Student: The target is ribosomal RNA large subunit methyltransferase H from Chlamydiota.

Target sequence: MVKIKFITLGKTKTTCLETALQEYTKRLHPLATIEWVFHKNLKELERVLKGLPSFIALDSQGFSCNSLQFASLIQKEMRERGPRLTLVIGGDLGLSEAIKKECSLLLSLSPLTFTHQMTRLILLEQLYRAFEINKGSPYHK

Starting minibinder: SNSPGAFTKSPESKAELAKQEKLYDKMSRAELERRLAELKKLRDRSDAYMAAIMNVFIAAVEKRLQ

Folding the sequences together gives this model.
Amino acid sequence: MVKIKFITLGKTKTTCLETALQEYTKRLHPLATIEWVFHKNLKELERVLKGLPSFIALDSQGFSCNSLQFASLIQKEMRERGPRLTLVIGGDLGLSEAIKKECSLLLSLSPLTFTHQMTRLILLEQLYRAFEINKGSPYHK
Amino acid sequence: SNSPGAFTKSPESKAELAKQEKLYDKMSRAELERRLAELKKLRDRSDAYMAAIMNVFIAAVEKRLQ
Repeated sequence: MVKIKFITLGKTKTTCLETALQEYTKRLHPLATIEWVFHKNLKELERVLKGLPSFIALDSQGFSCNSLQFASLIQKEMRERGPRLTLVIGGDLGLSEAIKKECSLLLSLSPLTFTHQMTRLILLEQLYRAFEINKGSPYHK
Repeated sequence: SNSPGAFTKSPESKAELAKQEKLYDKMSRAELERRLAELKKLRDRSDAYMAAIMNVFIAAVEKRLQ
């Protein structure tokens, strides 16, 4: 069973996009145990991340990867560090240069800038797709 | 499970669309064209649920390029 920790800026709960987020959370539930950790500002987030041994950061300046590449990188991370993923997304202003230098991988799923809530939704869908690719499911076209 | 049509009509979708439209109102034609191309790429790598969401944003950009 994979353990996924999402570390992100924002309040613990918002009403925006909640129904859509629940849809992908439901799909991920049989594949992984999911924990959301919310921090209200970048300074607090940076403090927490300095204490972690590794994390994947998602930022538009990261390595641009398609769904197959993302699935491969996720699988490699779990092989090297165990069935545990720590994924970090910033707020509307992105991640600091310090966080980008400290991460294990800096990835980009799209060059587009979205709200951080829309970014969470995209991440959940792409992560679900990555798990489906890695088990050979026809989910991915 | 939720259908793509249910999300696209929801208050959540309308609120996110409103945020996106504020960005589009500030973009040049060249920026809108790049955004449209990237939205279509994201749609094409997405499932039917997410693709429906992307189509809402695509339509908003296309309207401004008219």

Every structure and binding outcome here is a computational prediction, with no assay behind it.

Does M50L weaken or strengthen the binder's grip?

Tutor: It is predicted to strengthen it. In the binder's fourth helix, Leu50 rests against the same target residues as methionine: Leu121, Ile122 and Glu125. The contacts leave the gain unexplained, though a less flexible hydrophobic side chain may settle there more readily. This becomes the working design.

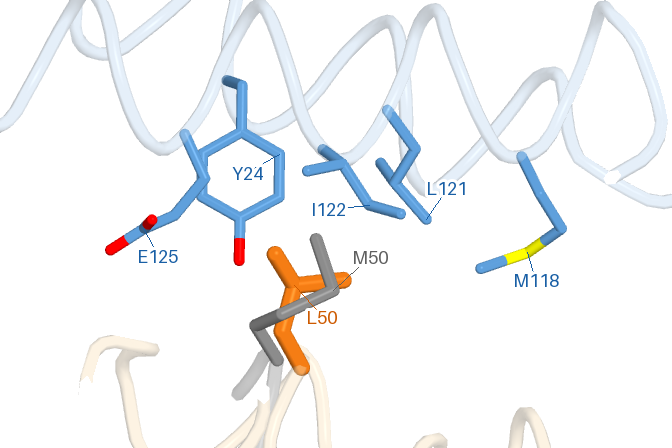
M50L, with the old side chain in gray, the new in orange, and target residues including Leu121, Ile122 and Glu125 in blue. In every panel, a dashed line is a polar contact in that particular model; some don't hold up in repeat predictions, and the text doesn't count them.

Student: Does L39Y/D47E/L50F cost us any binding?

Tutor: No, predicted binding holds. Binder Tyr39 reaches target Phe114, and Phe50 trades target Ile122 for Tyr24. In the binder's loop, Glu47 keeps the salt bridge to target Arg27 and escapes the like charge of Glu125, but loses the hydrogen bond to Tyr139. Gains and losses may cancel, and the working design stays as it is.

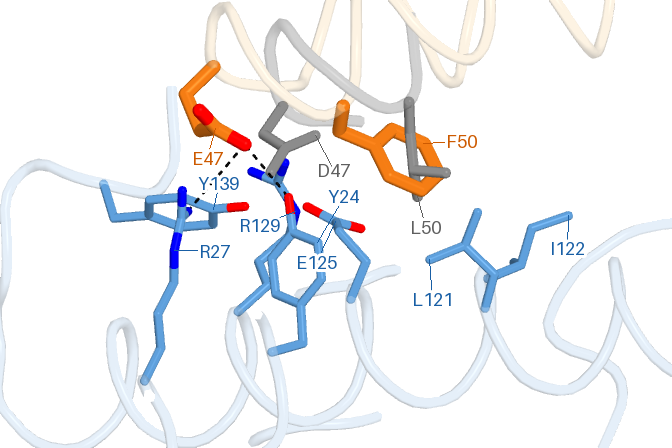
D47E and L50F with target Tyr24, Arg27, Leu121, Glu125 and Tyr139.

Student: Determine whether binding rises after R45T.

Tutor: No, it is predicted to fall. From the binder's third helix, Arg45 hydrogen-bonds to target Gln126 and the Cys65 backbone, and touches Asn66. Threonine keeps only a bond from its own backbone to target Arg129, probably because it is too short to reach the rest. We keep arginine.

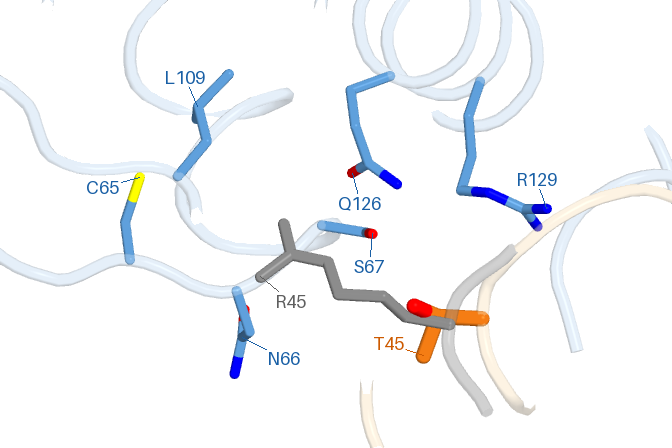
R45T with target Cys65, Asn66, Gln126 and Arg129.

Student: Is the grip weaker or stronger with R35Q?

Tutor: Stronger, in the model. Like arginine, Gln35 in the binder's third helix lies against target Leu112 and hydrogen-bonds to the Thr113 backbone, but it adds a bond to the Pro111 backbone. A neutral amide seems well suited to this exposed main chain. Binder Gln20 also gains a bond to the backbone of target Thr115. R35Q joins the working design.

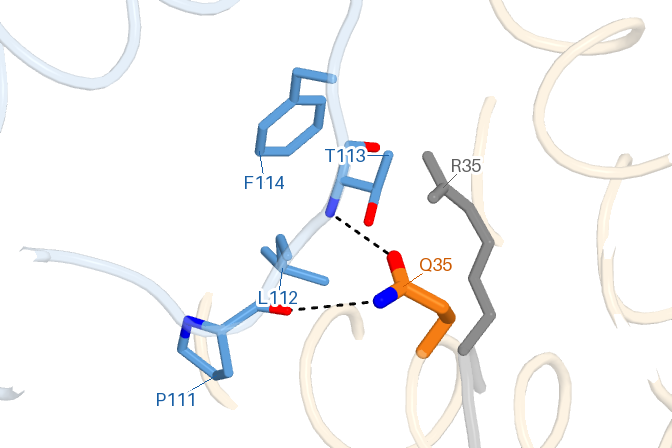
R35Q beside target Pro111, Leu112, Thr113 and Phe114.

Student: Do we lose anything with F7L/E33N/Q35E?

Tutor: Yes, a great deal of predicted binding. In the binder's first helix, Phe7 touches target Cys16 and Met118, whereas leucine meets Ala20. Binder Glu35 loses the bond to target Pro111, plausibly because a carboxylate cannot donate a hydrogen to a backbone carbonyl. Binder position 33 has no lasting contact either way. The blame cannot be divided, and none is kept.

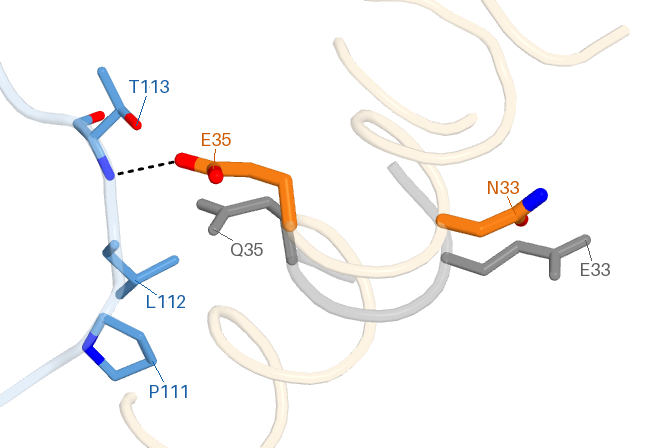
Q35E and E33N with target Pro111, Leu112 and Thr113.

Student: Does binding rise after N2V/E16M/F57W?

Tutor: No, the prediction drops sharply. Met16, in the binder's second helix, gains target Leu17 but gives up glutamate's hydrogen bond to Thr115. Binder Trp57 covers target Phe114 and Met118 as phenylalanine does, and binder position 2 only grazes the surface in either form. No single cause can be isolated, and the variant is dropped.

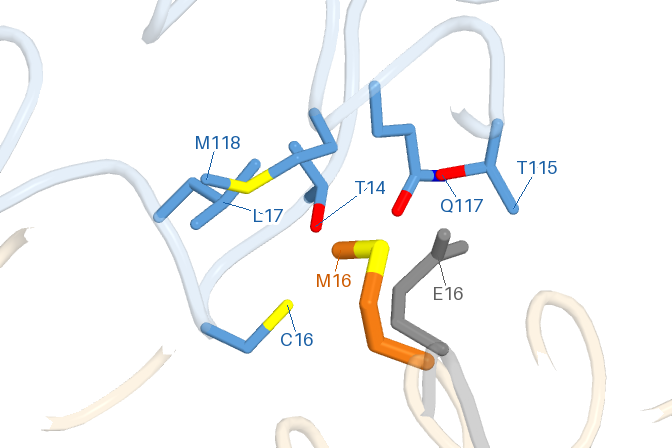
E16M with target Leu17, Thr115 and Gln117.

Student: Does Q20G loosen or tighten the grip?

Tutor: It is expected to loosen it. Gln20, in the binder's second helix, hydrogen-bonds to the target backbone at Thr113 and Thr115 while lying against Phe114. Glycine has no side chain to do this and merely brushes Thr115. It may also destabilize the helix. Glutamine stays.

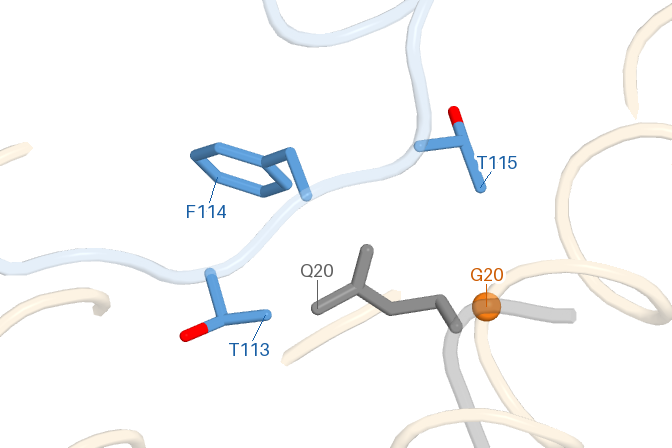
Q20G beside target Thr113, Phe114 and Thr115.

Student: Is there a cost to N2E/E38A/L39I?

Tutor: Yes, computed binding is lost. In the binder's third helix, Ala38 lets go of target Pro111 and Ile39 of target Phe114, leaving both on Leu112. Binder position 2 remains marginal. Thinner coverage of this target loop is a likely cause, though the substitutions are not separated. We keep none.

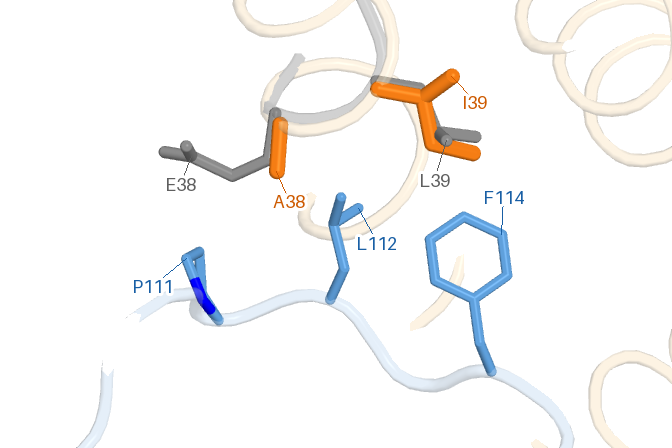
E38A and L39I with target Pro111, Leu112 and Phe114.

Student: Tell me whether binding rises with F7I/E16Y/R45K.

Tutor: No, it falls steeply in the model. Binder Tyr16 keeps the hydrogen bond to target Thr115 and spreads over Cys16, Leu17 and Met118. However, binder Ile7 loses phenylalanine's hold on target Cys16 and Met118, and Lys45 lacks arginine's bond to target Ser67. Richer contacts at one position need not improve the whole, and the working design stands.

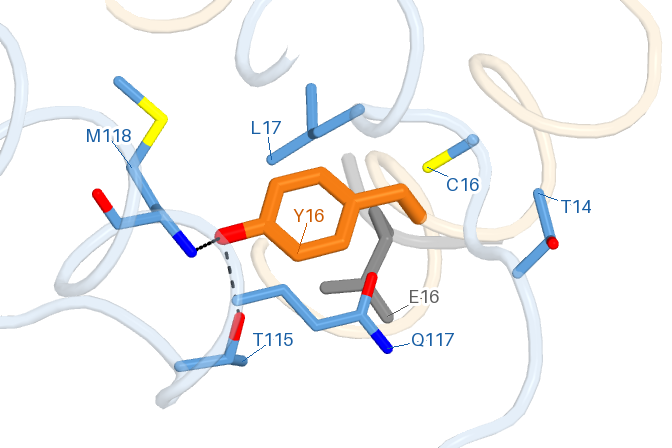
E16Y with target Cys16, Leu17, Thr115, Gln117 and Met118.

Student: Does E16D/A52I/F57Y weaken or strengthen the hold?

Tutor: It strengthens the predicted hold. Binder Asp16 retains the hydrogen bond to target Thr115 and the contact with Gln117, and now also nestles against Thr115. In the binder's fourth helix, Tyr57 stays on target Phe114 and Met118, while position 52 makes no stable contact before or after. Binder Tyr49 also picks up target Tyr24. The credit belongs to the set, and all three enter the working design.

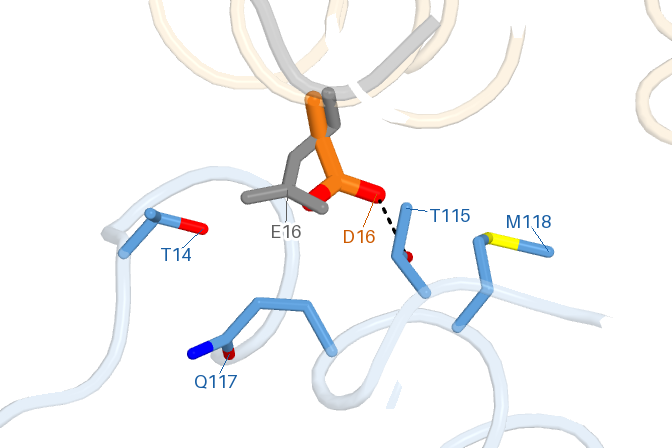
E16D with target Thr14, Thr115, Gln117 and Met118.

Student: Does Q35M cost us anything?

Tutor: Yes, modelled binding declines. Methionine touches target Leu112 and Phe114, but forfeits glutamine's hydrogen bonds to the Pro111 and Thr113 backbone. Extra hydrophobic contact apparently cannot replace a polar partner for that main chain. Binder Gln35 remains.

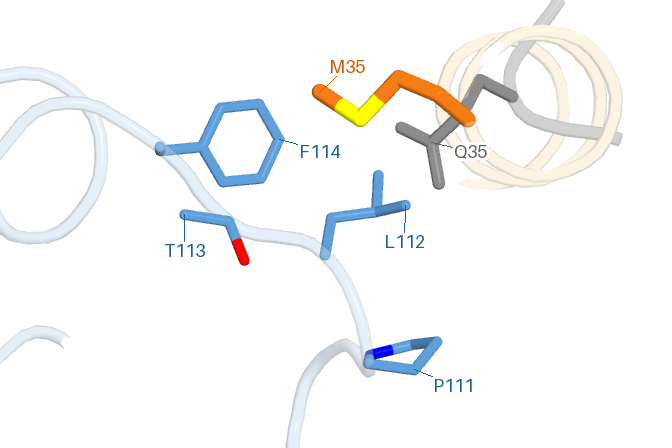
Q35M beside target Pro111, Leu112, Thr113 and Phe114.

Student: Determine whether L42M raises binding.

Tutor: No, the prediction stays flat. Leu42, in the binder's third helix, leans on target Leu112, and methionine also reaches Ile122. Binder Lys19 gains a salt bridge to target Asp92 as well. The contacts do not explain why these additions bring no benefit. Leucine stays.

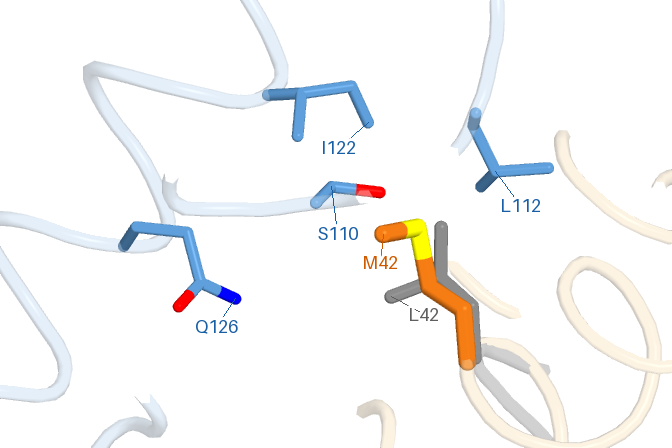
L42M with target Ser110, Leu112, Ile122 and Gln126.

Student: Does D16S weaken or strengthen the grip?

Tutor: Neither, the computed grip is essentially unchanged. Serine leaves target Thr115 and Gln117 for Cys16 and Leu17, and binder Gln35 loses its bond to target Pro111. Meanwhile binder Glu12 gains one to the backbone of target Glu18, which may compensate. We keep Asp16, although its hydrogen bond looks dispensable.

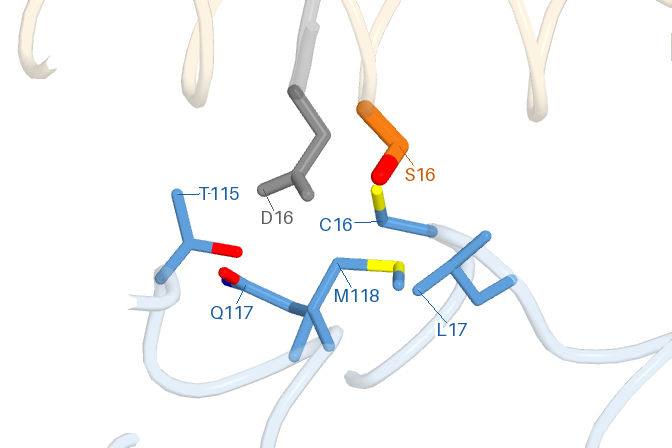
D16S with target Cys16, Leu17, Thr115 and Gln117.

Student: Do we give up any binding with A30E?

Tutor: No, binding is predicted to hold. Neither alanine nor glutamate at this spot in the binder's third helix keeps contact with the target, so the new charge probably faces solvent. The substitution is not carried forward.

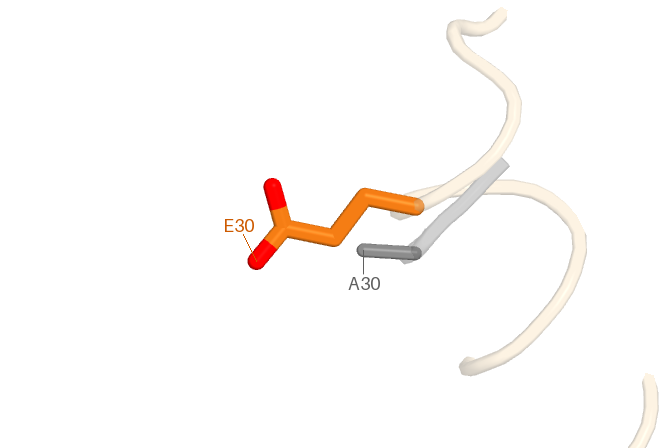
A30E, with no target residue near enough to be drawn.

Student: Does binding go up after D47Q?

Tutor: No, it goes down in the model. Binder Asp47 forms a salt bridge with target Arg27 and hydrogen-bonds to Tyr24 and Tyr139. Glutamine offers Arg27 a neutral hydrogen bond and still touches Tyr139, but bonds to neither tyrosine. That network seems worth more than relief from the negative charge of target Glu125. Aspartate stays.

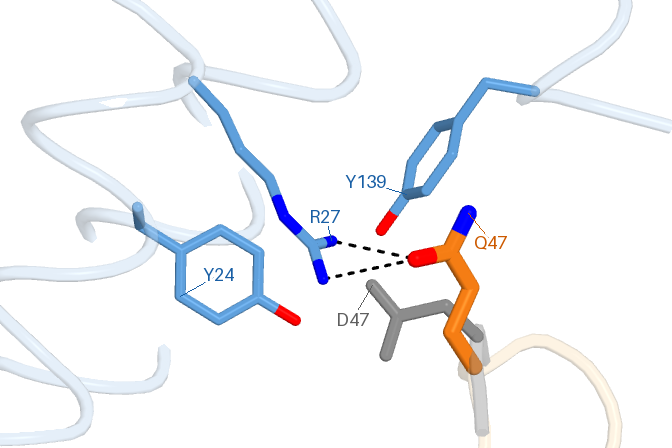
D47Q with target Tyr24, Arg27 and Tyr139.

Student: Is the hold weaker or stronger with L42Y?

Tutor: Neither, it is predicted to be much the same. Tyrosine keeps target Leu112, reaches Ile122 and hydrogen-bonds to Glu125, while binder Leu50 loses its contact with Ile122. One binder residue may simply be displacing another. The working design keeps Leu42.

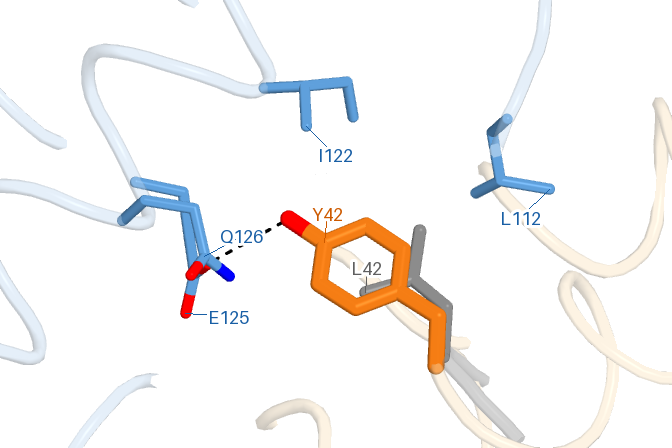
L42Y with target Leu112, Ile122, Glu125 and Gln126.

Student: Does S13Y carry a cost?

Tutor: No cost is predicted. Ser13, in the binder's second helix, sits against target Cys16, whereas tyrosine only skims Cys16 and Met118. The ring appears to find no pocket to fill, and serine stays.

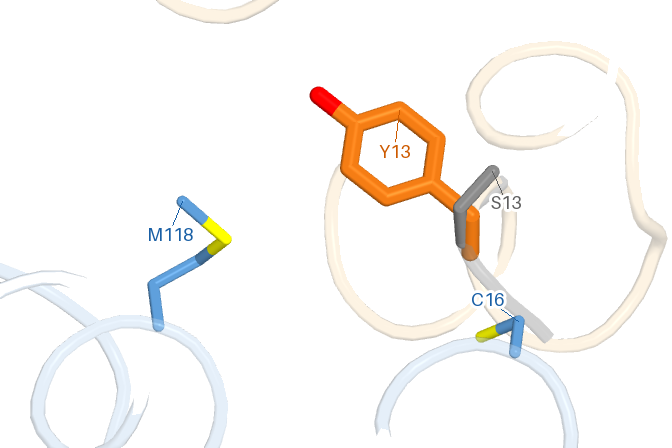
S13Y with target Cys16 and Met118.

Student: Determine whether binding rises after Q20K.

Tutor: No, predicted binding falls a long way. Lysine keeps the bond to the backbone of target Thr113, but loses the bond to Thr115 and the close fit against Phe114 and Thr115. Glutamine's amide can both donate and accept hydrogen bonds, whereas lysine's side chain only donates, which may be why it cannot span this loop. Binder Gln20 is retained.

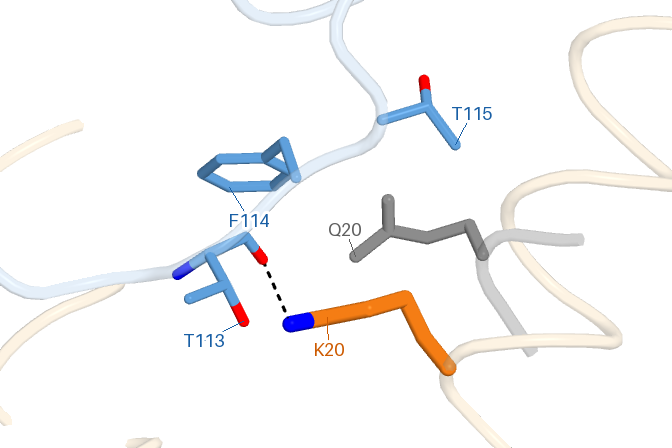
Q20K beside target Thr113, Phe114 and Thr115.

Student: Does L39K/D47E/Y49F cost us binding?

Tutor: Yes, the predicted loss is large. Binder Lys39 loses target Phe114. Binder Glu47 keeps the salt bridge to target Arg27 but not the hydrogen bonds to Tyr24 and Tyr139. Binder Phe49 retains target Ala20 while losing Glu23 and Tyr24. D47E also appears in the earlier neutral combination, so it cannot be blamed alone. None is adopted.

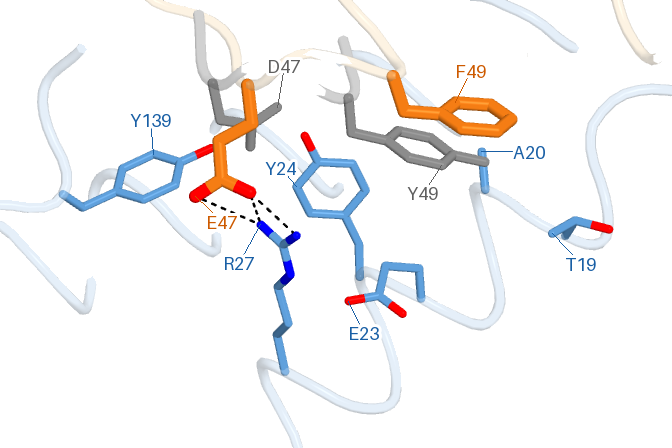
D47E and Y49F with target Ala20, Glu23, Tyr24, Arg27 and Tyr139.

Student: Which design comes out best overall?

Tutor: The working design carrying E16D/R35Q/M50L/A52I/F57Y. It is predicted to bind far better than the starting binder, and its interface is modelled with confidence.

Final sequence: SNSPGAFTKSPESKADLAKQEKLYDKMSRAELERQLAELKKLRDRSDAYLAIIMNVYIAAVEKRLQ

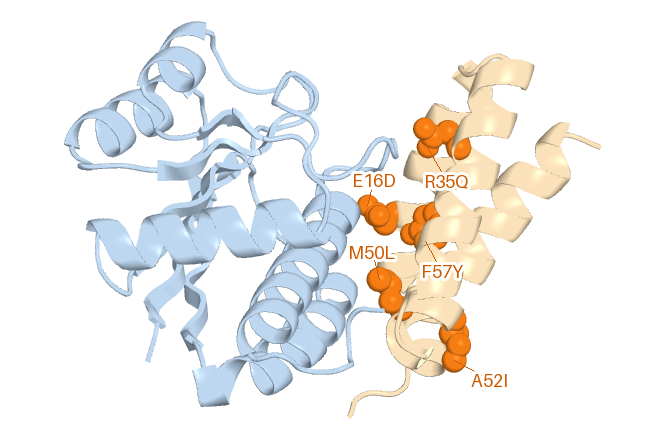
The final complex, with the target in pale blue, the binder in pale orange, and side chains that differ from the start as orange spheres.

Student: What does this target want from a binder?

Tutor: The predictions favor neutral amides along the target backbone from Pro111 to Thr115, supplied by binder Gln20 and Gln35. They also favor aspartate at binder position 47, among target Tyr24, Arg27 and Tyr139, and arginine over threonine at 45, although that arginine's side-chain contacts vary between models.

Around these polar anchors they favor hydrophobic cover: binder Leu50 on target Ile122, Leu39 on target Leu112 and Phe114, and an aromatic ring at 57 over target Phe114 and Met118. Binder Phe7, Glu38 and Tyr49 look worth keeping too, but the evidence for them, as for positions 39 and 57, comes only from combined substitutions. Binder positions 13, 16, 30 and 42 tolerate the single substitutions tried, without a predicted gain.

The predictions argue against glycine or lysine at binder position 20, against neutralizing Asp47, and against trading the hydrogen bonds of Gln35 for hydrophobic contact.